The target was a small, acid-soluble spore protein of the H family, from Bacillota.

Target sequence: MDRQTAEQIMKAPEKIEVQYQDVPVWIESVNETSAEVSVIGTKHRMKVPLSELEYTGRPIEAENIYGMQVEPE

Starting minibinder sequence: SLSDDKEAKLIENHSNRMEIIAPDIIAMGLSVKEKKKLIDRHIKTFENSLIKKAKSAKQRKAVKAVFKALAVVLKHEIRVAAQ

Folding the sequences together gives this model.
Amino acid sequence: MDRQTAEQIMKAPEKIEVQYQDVPVWIESVNETSAEVSVIGTKHRMKVPLSELEYTGRPIEAENIYGMQVEPE
Amino acid sequence: SLSDDKEAKLIENHSNRMEIIAPDIIAMGLSVKEKKKLIDRHIKTFENSLIKKAKSAKQRKAVKAVFKALAVVLKHEIRVAAQ
Repeated sequence: MDRQTAEQIMKAPEKIEVQYQDVPVWIESVNETSAEVSVIGTKHRMKVPLSELEYTGRPIEAENIYGMQVEPE
Repeated sequence: SLSDDKEAKLIENHSNRMEIIAPDIIAMGLSVKEKKKLIDRHIKTFENSLIKKAKSAKQRKAVKAVFKALAVVLKHEIRVAAQ
């Protein structure tokens, strides 16, 4: 994606899912050609090229990356 | 529930152990390709152990998602270190 798109995603009132190599990430900051991202559901951050980030067009799921639910009983 | 909390802690424990091993692999005198193979081997071992313990399709999906993300992160670190 380009820098302007990444900045719009960061500033959007709704949270927008971004992917790096099919892994969901948050955009934490944007430079001219790269972004610092945090890997959703983990403690990891990476600096990756903006060209490798993909906008999926769907709202970010608030679920834990582990995808587990508390049993109802 | 408690079983979901236990699974989340096991996932975190295994990913933390992978984090401990990864710097040693990165520091080896191996090619980037061989380092990525070692990362994949260790991740598969941990993933398989947790898949075996998973009680639902949702828990199996969670394990796979975490270890896919961890593999992407660690291979990125290998590439950065090689630059």

All structures and binding outcomes described here came from computation, not from experiment.

## Trial 1: K6E, N48D and H76F

The binder bearing K6E, N48D and H76F was predicted to engage the target far less tightly than the starting design, which remained the running best. Binder H76, on helix 3, had rested against target M46, whereas K6 and N48 had no lasting partners. The variant could not be placed reliably on the target. Phenylalanine lacks histidine's hydrogen-bonding nitrogens, but their loss could not be separated from the two charge changes.

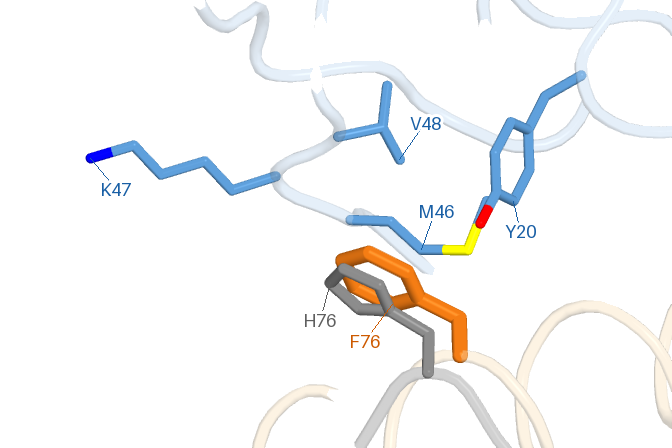
H76F near target Y20, M46, K47 and V48, with the old side chain in gray, the new one in orange and target residues in blue. Only one of the repeated predictions is pictured each time, with dashes for its possible hydrogen bonds; the text counts only contacts that most of the models share.

## Trial 2: E12D

For the E12D variant, predicted affinity held roughly steady. Binder E12, on helix 1, had only grazed target K43, and the shorter aspartate kept the charge without any persistent contact. That marginal interaction apparently contributed little, and the substitution was not kept.

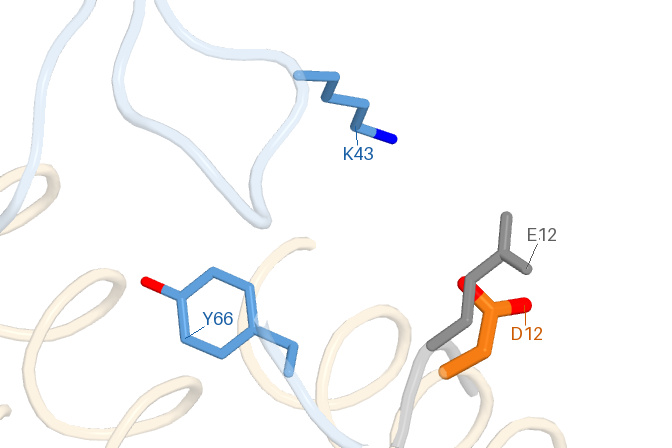
E12D with target K43 and Y66.

## Trial 3: L74H

The L74H form of the binder gripped the target more tightly in the model and became the running best. Leucine at this helix 3 position had made no stable contact, while histidine brushed target H44. The binder also shifted, bringing its L70 against target T42. The gain may have owed more to that new packing than to the histidine's own light touch.

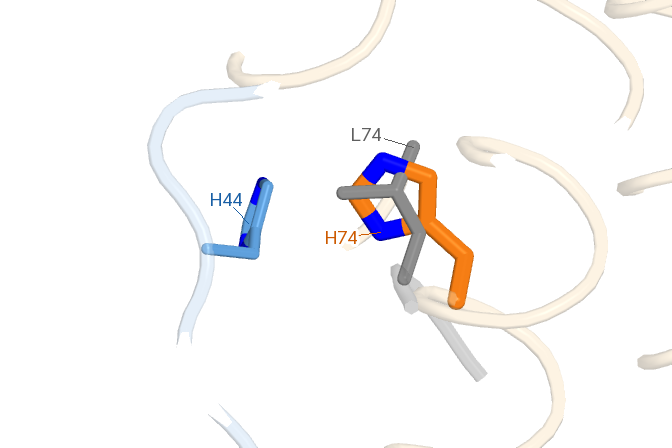
L74H with target H44.

## Trial 4: A57Y, K68H and A69P

The substitutions were A57Y, K68H and A69P; the computed hold on the target was looser, and none was retained. Binder K68 had lain against target D22 and V23, but histidine met target Y66 instead. The new tyrosine reached target P72, where alanine had had no partner, and the proline pressed on target V23. Proline lacks the backbone hydrogen that a helix uses, so distortion of helix 3 was one possible cause.

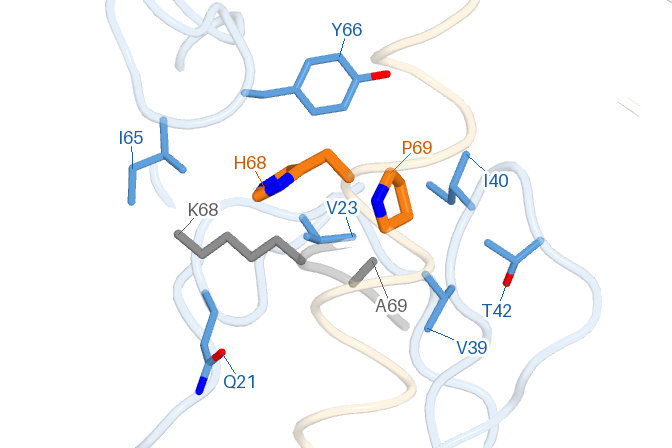
A69P and K68H with target Q21, V23, V39, I40, T42, I65 and Y66.

## Trial 5: A69Q

A69Q was predicted to leave the binder far less able to bind the target and was discarded. Binder A69 had sat just within reach of target V23, V39, I40 and T42. With glutamine, no dependable bound arrangement emerged. A longer, polar side chain probably could not fit against this largely nonpolar patch as a methyl group had.

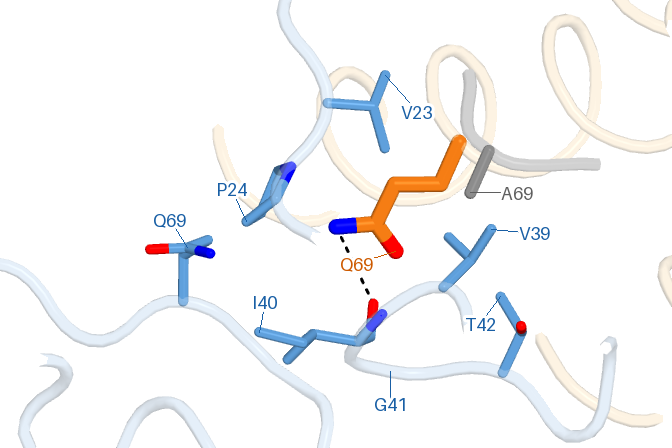
A69Q with target residues including V23, V39, I40 and T42.

## Trial 6: K61N

The binder bearing K61N was computed to engage the target about as tightly as the running best, which stayed unchanged. The helix 3 lysine had skimmed target N64, and asparagine made no sustained contact. So light an interaction seemed dispensable.

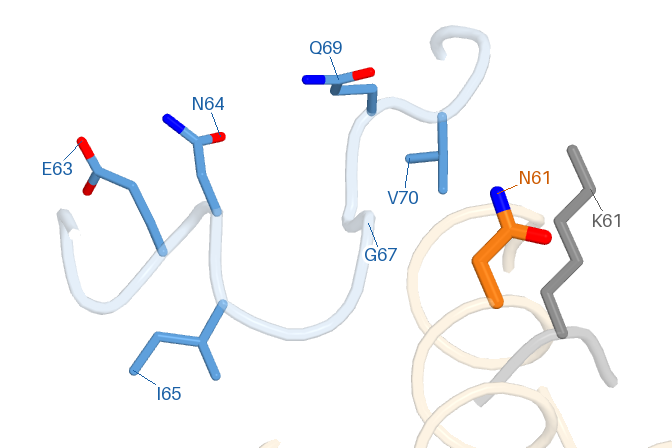
K61N with target E63, N64, I65, G67, Q69 and V70.

## Trial 7: D5K, I20A and K61Y

For the variant with D5K, I20A and K61Y, predicted affinity improved, and all three joined L74H in the running best. Binder positions 5 and 20, on helix 1, had no regular contact with the target before or after, and tyrosine gave up the faint touch of K61 on target N64. The contacts did not explain the gain, and no single substitution could be credited.

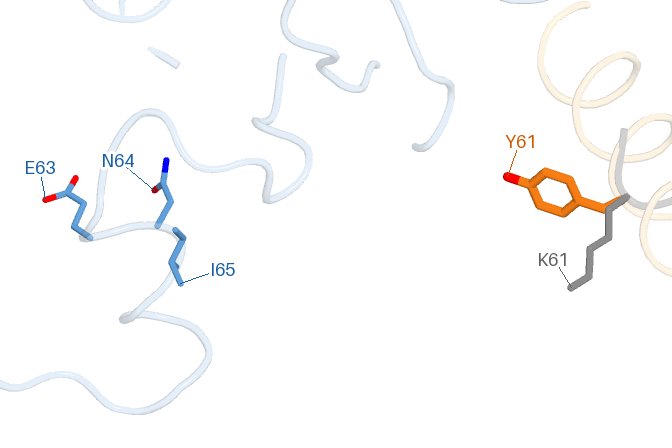
K61Y with target E63, N64 and I65.

## Trial 8: E77D

The E77D form was expected to grip the target about as tightly as the running best and was not adopted. Binder E77, on helix 3, had just reached target H44. Aspartate, shorter by a methylene, lost that touch, suggesting that it had carried little weight.

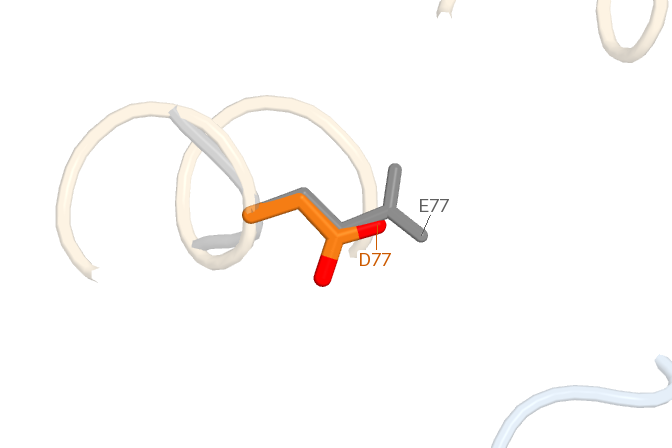
E77D, with the old binder laid onto the new pose and no target residue near enough to draw.

## Trial 9: V73W, H74N and R79V

With V73W, H74N and R79V, the modelled hold on the target was much looser, so the running best stood. Tryptophan preserved the packing of binder V73 against target V39, H44 and M46 and added a hydrogen bond to the backbone of target R45. However, binder position 74 lost its slight contact with target H44, and position 79 its hydrogen bond to target Y20. Those losses or the bulk of the indole could have outweighed the added bond.

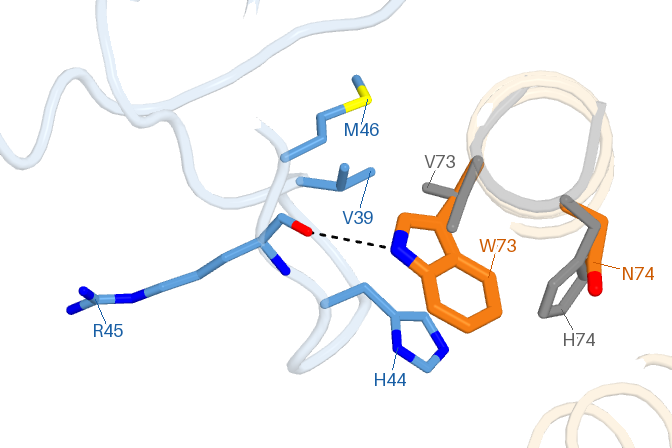
V73W and H74N with target V39, H44, R45 and M46, the old binder laid onto the new pose.

## Trial 10: L70Q

L70Q was computed to leave the binder much less able to bind the target, and leucine was kept. Binder L70 had settled against target T42 in trial 3, whereas glutamine found no lasting partner. Leucine can cover the nonpolar part of a threonine, while an amide is costly to remove from water. The result supported the idea that this packing mattered.

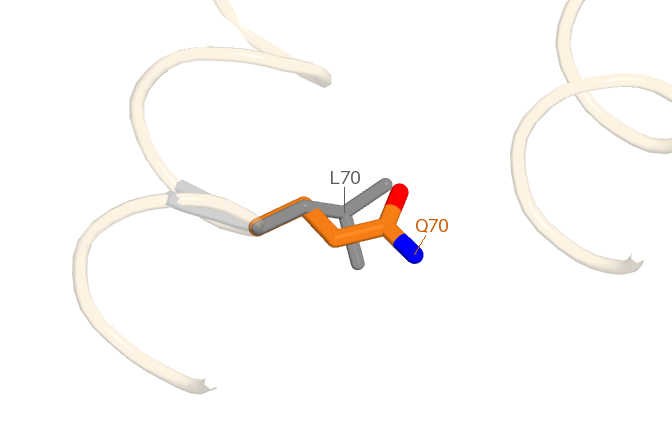
L70Q, with the old binder superposed on the new pose and no target residue close enough to show.

## Trial 11: E19D

The binder bearing E19D was predicted to engage the target more tightly than the running best, and took its place. Binder E19, on helix 1, had both packed against and hydrogen-bonded to target H44. Aspartate kept these interactions and added a salt bridge to target K43, which also gained a hydrogen bond from binder N16. Since the charge was unchanged, the shorter side chain probably positioned the carboxylate better.

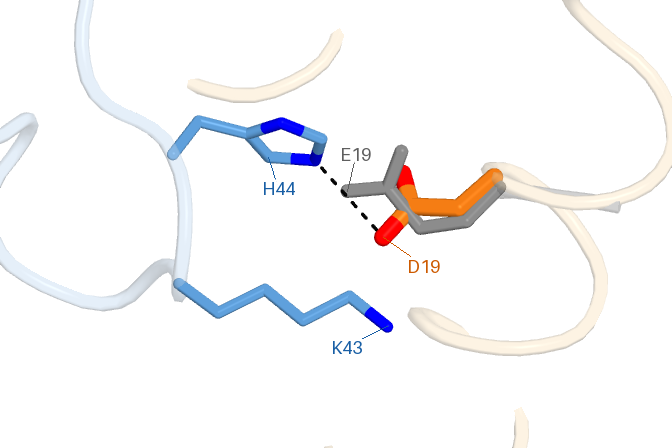
E19D with target K43 and H44, the old binder laid onto the new pose.

## Trial 12: D19L

For the D19L variant, computed affinity declined sharply, and aspartate stayed. Leucine is similar in shape but could supply neither the salt bridge to target K43 nor the side-chain hydrogen bond to target H44. The model gave no trustworthy placement of the binder, consistent with a need for polar, preferably acidic, chemistry here.

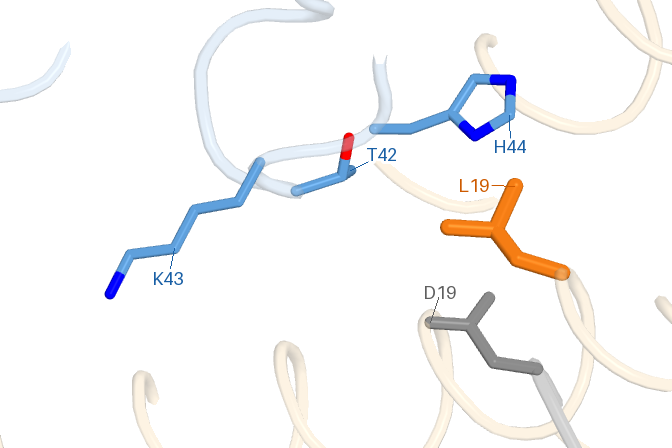
D19L with target T42, K43 and H44.

## Trial 13: Q59K, E77L and R79Q

The form carrying Q59K, E77L and R79Q gripped the target less tightly in the prediction and was set aside. Binder position 59 lay against target M68 as either glutamine or lysine. Leucine lost the glancing contact of E77 with target H44, and glutamine did not reproduce the hydrogen bond from R79 to target Y20. That bond was the likelier cost, since E77D had shed the same light contact harmlessly, though it had kept the charge.

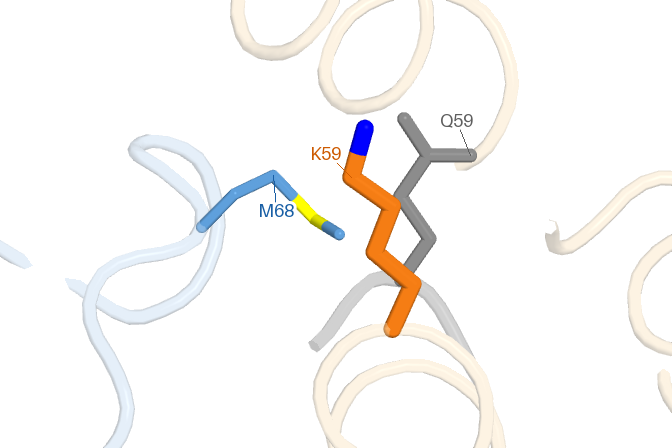
Q59K with target M68.

## Trial 14: D4W, A69W and R79S

The substitutions were D4W, A69W and R79S; the predicted hold was far looser, and all were dropped. Binder D4 had leaned on target M68, A69 had lightly met the patch around target V23 and V39, and R79 had bonded to target Y20. The variant's position on the target was uncertain. Crowding at binder position 69 would agree with A69Q, although the other substitutions may have contributed.

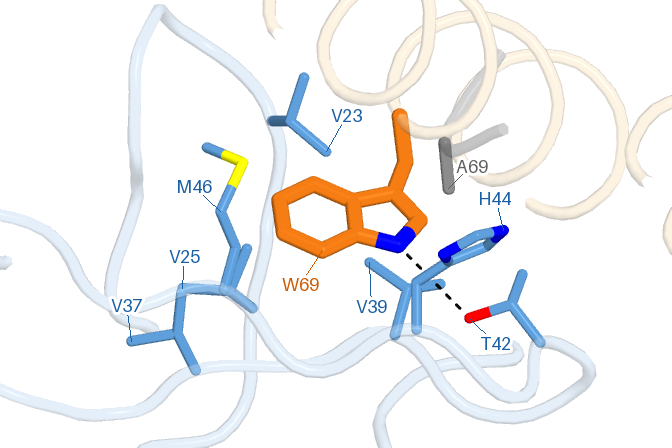
A69W with target V23, V25, V37, V39, T42, H44 and M46.

## Trial 15: V72Q

V72Q was expected to leave the binder about as able to bind the target, and valine remained. Binder V72, on helix 3, had nestled against target Y20, Q21 and V23. In a different binding orientation, glutamine still packed against Y20 and Q21, and a backbone hydrogen bond to Y20 appeared. This may have offset the loss of target V23.

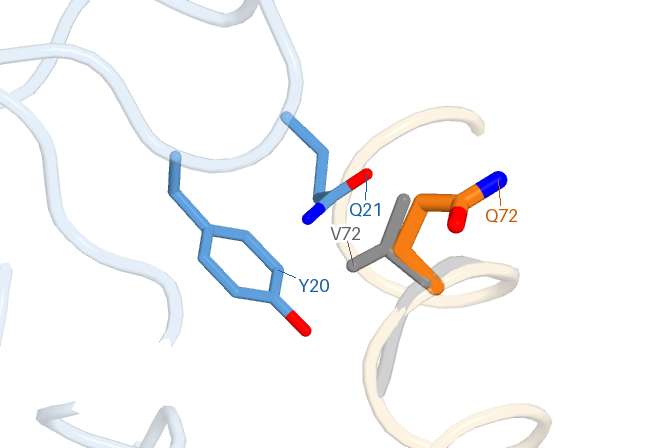
V72Q with target Y20 and Q21, the old binder superposed on the new pose.

## Trial 16: Y61F

The binder bearing Y61F was modelled as engaging the target about as tightly as the running best, which kept its tyrosine. By this stage binder Y61 rested on target N64, while phenylalanine only brushed target I65. Neither the hydroxyl nor that particular contact appeared essential.

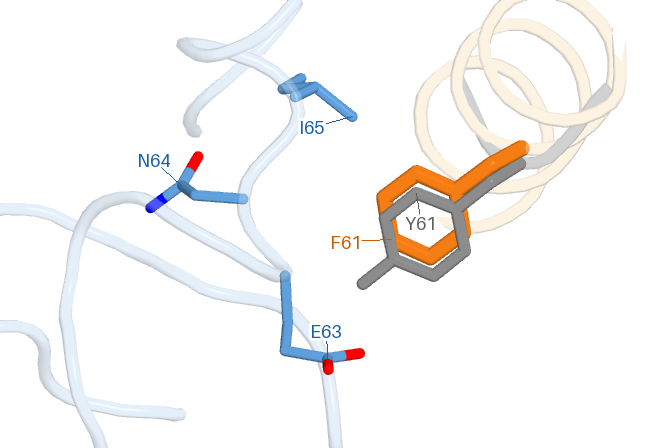
Y61F with target E63, N64 and I65.

## Trial 17: V72S

For the V72S variant, predicted affinity fell steeply, and the substitution was rejected. Serine exchanged valine's packing against target Y20, Q21 and V23 for a hydrogen bond to Q21. The binder shifted, bringing its S15 against target H44 and its A69 and V73 against target Y20. Meanwhile binder E7 left target M68, N16 lost its bond to target K43, and D19 no longer packed against target H44. Because polar glutamine had been tolerated, serine probably offered too little packing surface.

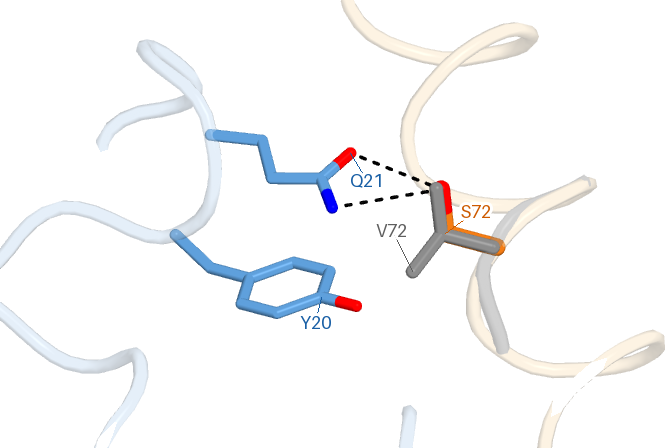
V72S with target Y20 and Q21, the old binder laid onto the new pose.

## Trial 18: V73Y

The V73Y form was computed to grip the target about as tightly as the running best and was not carried forward. Tyrosine kept valine's contacts with target H44 and M46 but lost target V39, while binder V66 came against target Y66. The site evidently had room for an aromatic ring, making bulk alone a less convincing explanation for trial 9.

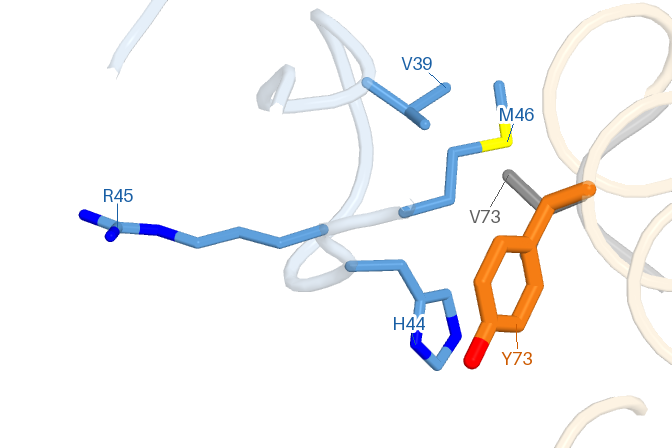
V73Y with target V39, H44, R45 and M46.

## Trial 19: K58L, V73S and R79M

With K58L, V73S and R79M, the predicted hold on the target was much looser, leaving the running best in place. Binder K58 had hydrogen-bonded to the backbone of target G67 and lain along target M68; leucine merely rested against G67. Serine at binder position 73 kept target H44 but lost V39 and M46, and methionine at 79 gave up the bond to target Y20. Polar and nonpolar interactions disappeared together, so their costs could not be separated.

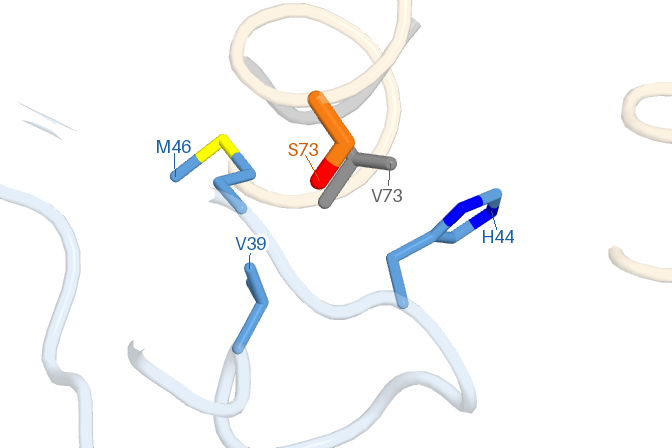
V73S with target V39, H44 and M46.

## The resulting design

The best design overall came from trial 11 and carried D5K, I20A, K61Y, L74H and E19D. It was predicted to bind far better than the start, with a confidently modelled interface.

Final sequence: SLSDKKEAKLIENHSNRMDAIAPDIIAMGLSVKEKKKLIDRHIKTFENSLIKKAKSAKQRYAVKAVFKALAVVHKHEIRVAAQ

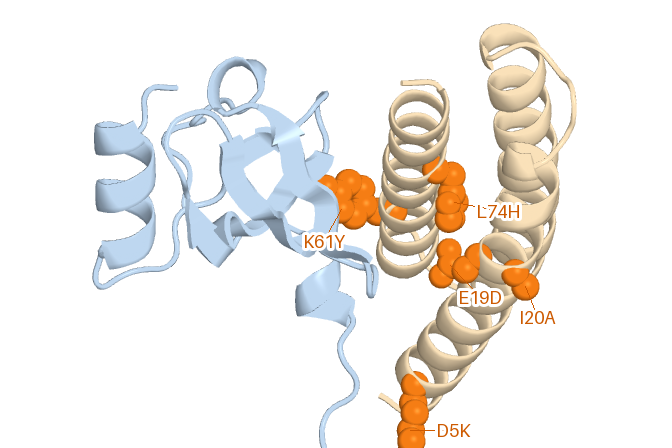
The final complex, with the target in pale blue, the binder in pale orange and side chains that differ from the start as orange spheres.

## What the target wanted from a binder

The predictions favored a largely nonpolar face on binder helix 3: a small alanine at 69 facing target V23 and V39, leucine at 70 against target T42, and enough side chain at 72 to cover target Y20 and Q21, as valine or glutamine provided. Valine or tyrosine served at 73 against target H44 and M46, and histidine was preferred to leucine at 74.

On helix 1, they favored an acid at binder position 19, aspartate over glutamate, to meet target K43 and H44. The best design also kept binder K58 at target G67 and M68, H76 at target M46 and K47, and R79 at target Y20. Every variant replacing one of these three fared worse, though none was changed alone.

The predictions argued against enlarging binder position 69, and against glutamine at 70, serine at 72 or leucine at 19. Light contacts at binder positions 12, 61 and 77 seemed expendable, whereas a new hydrogen bond was no dependable replacement for lost packing.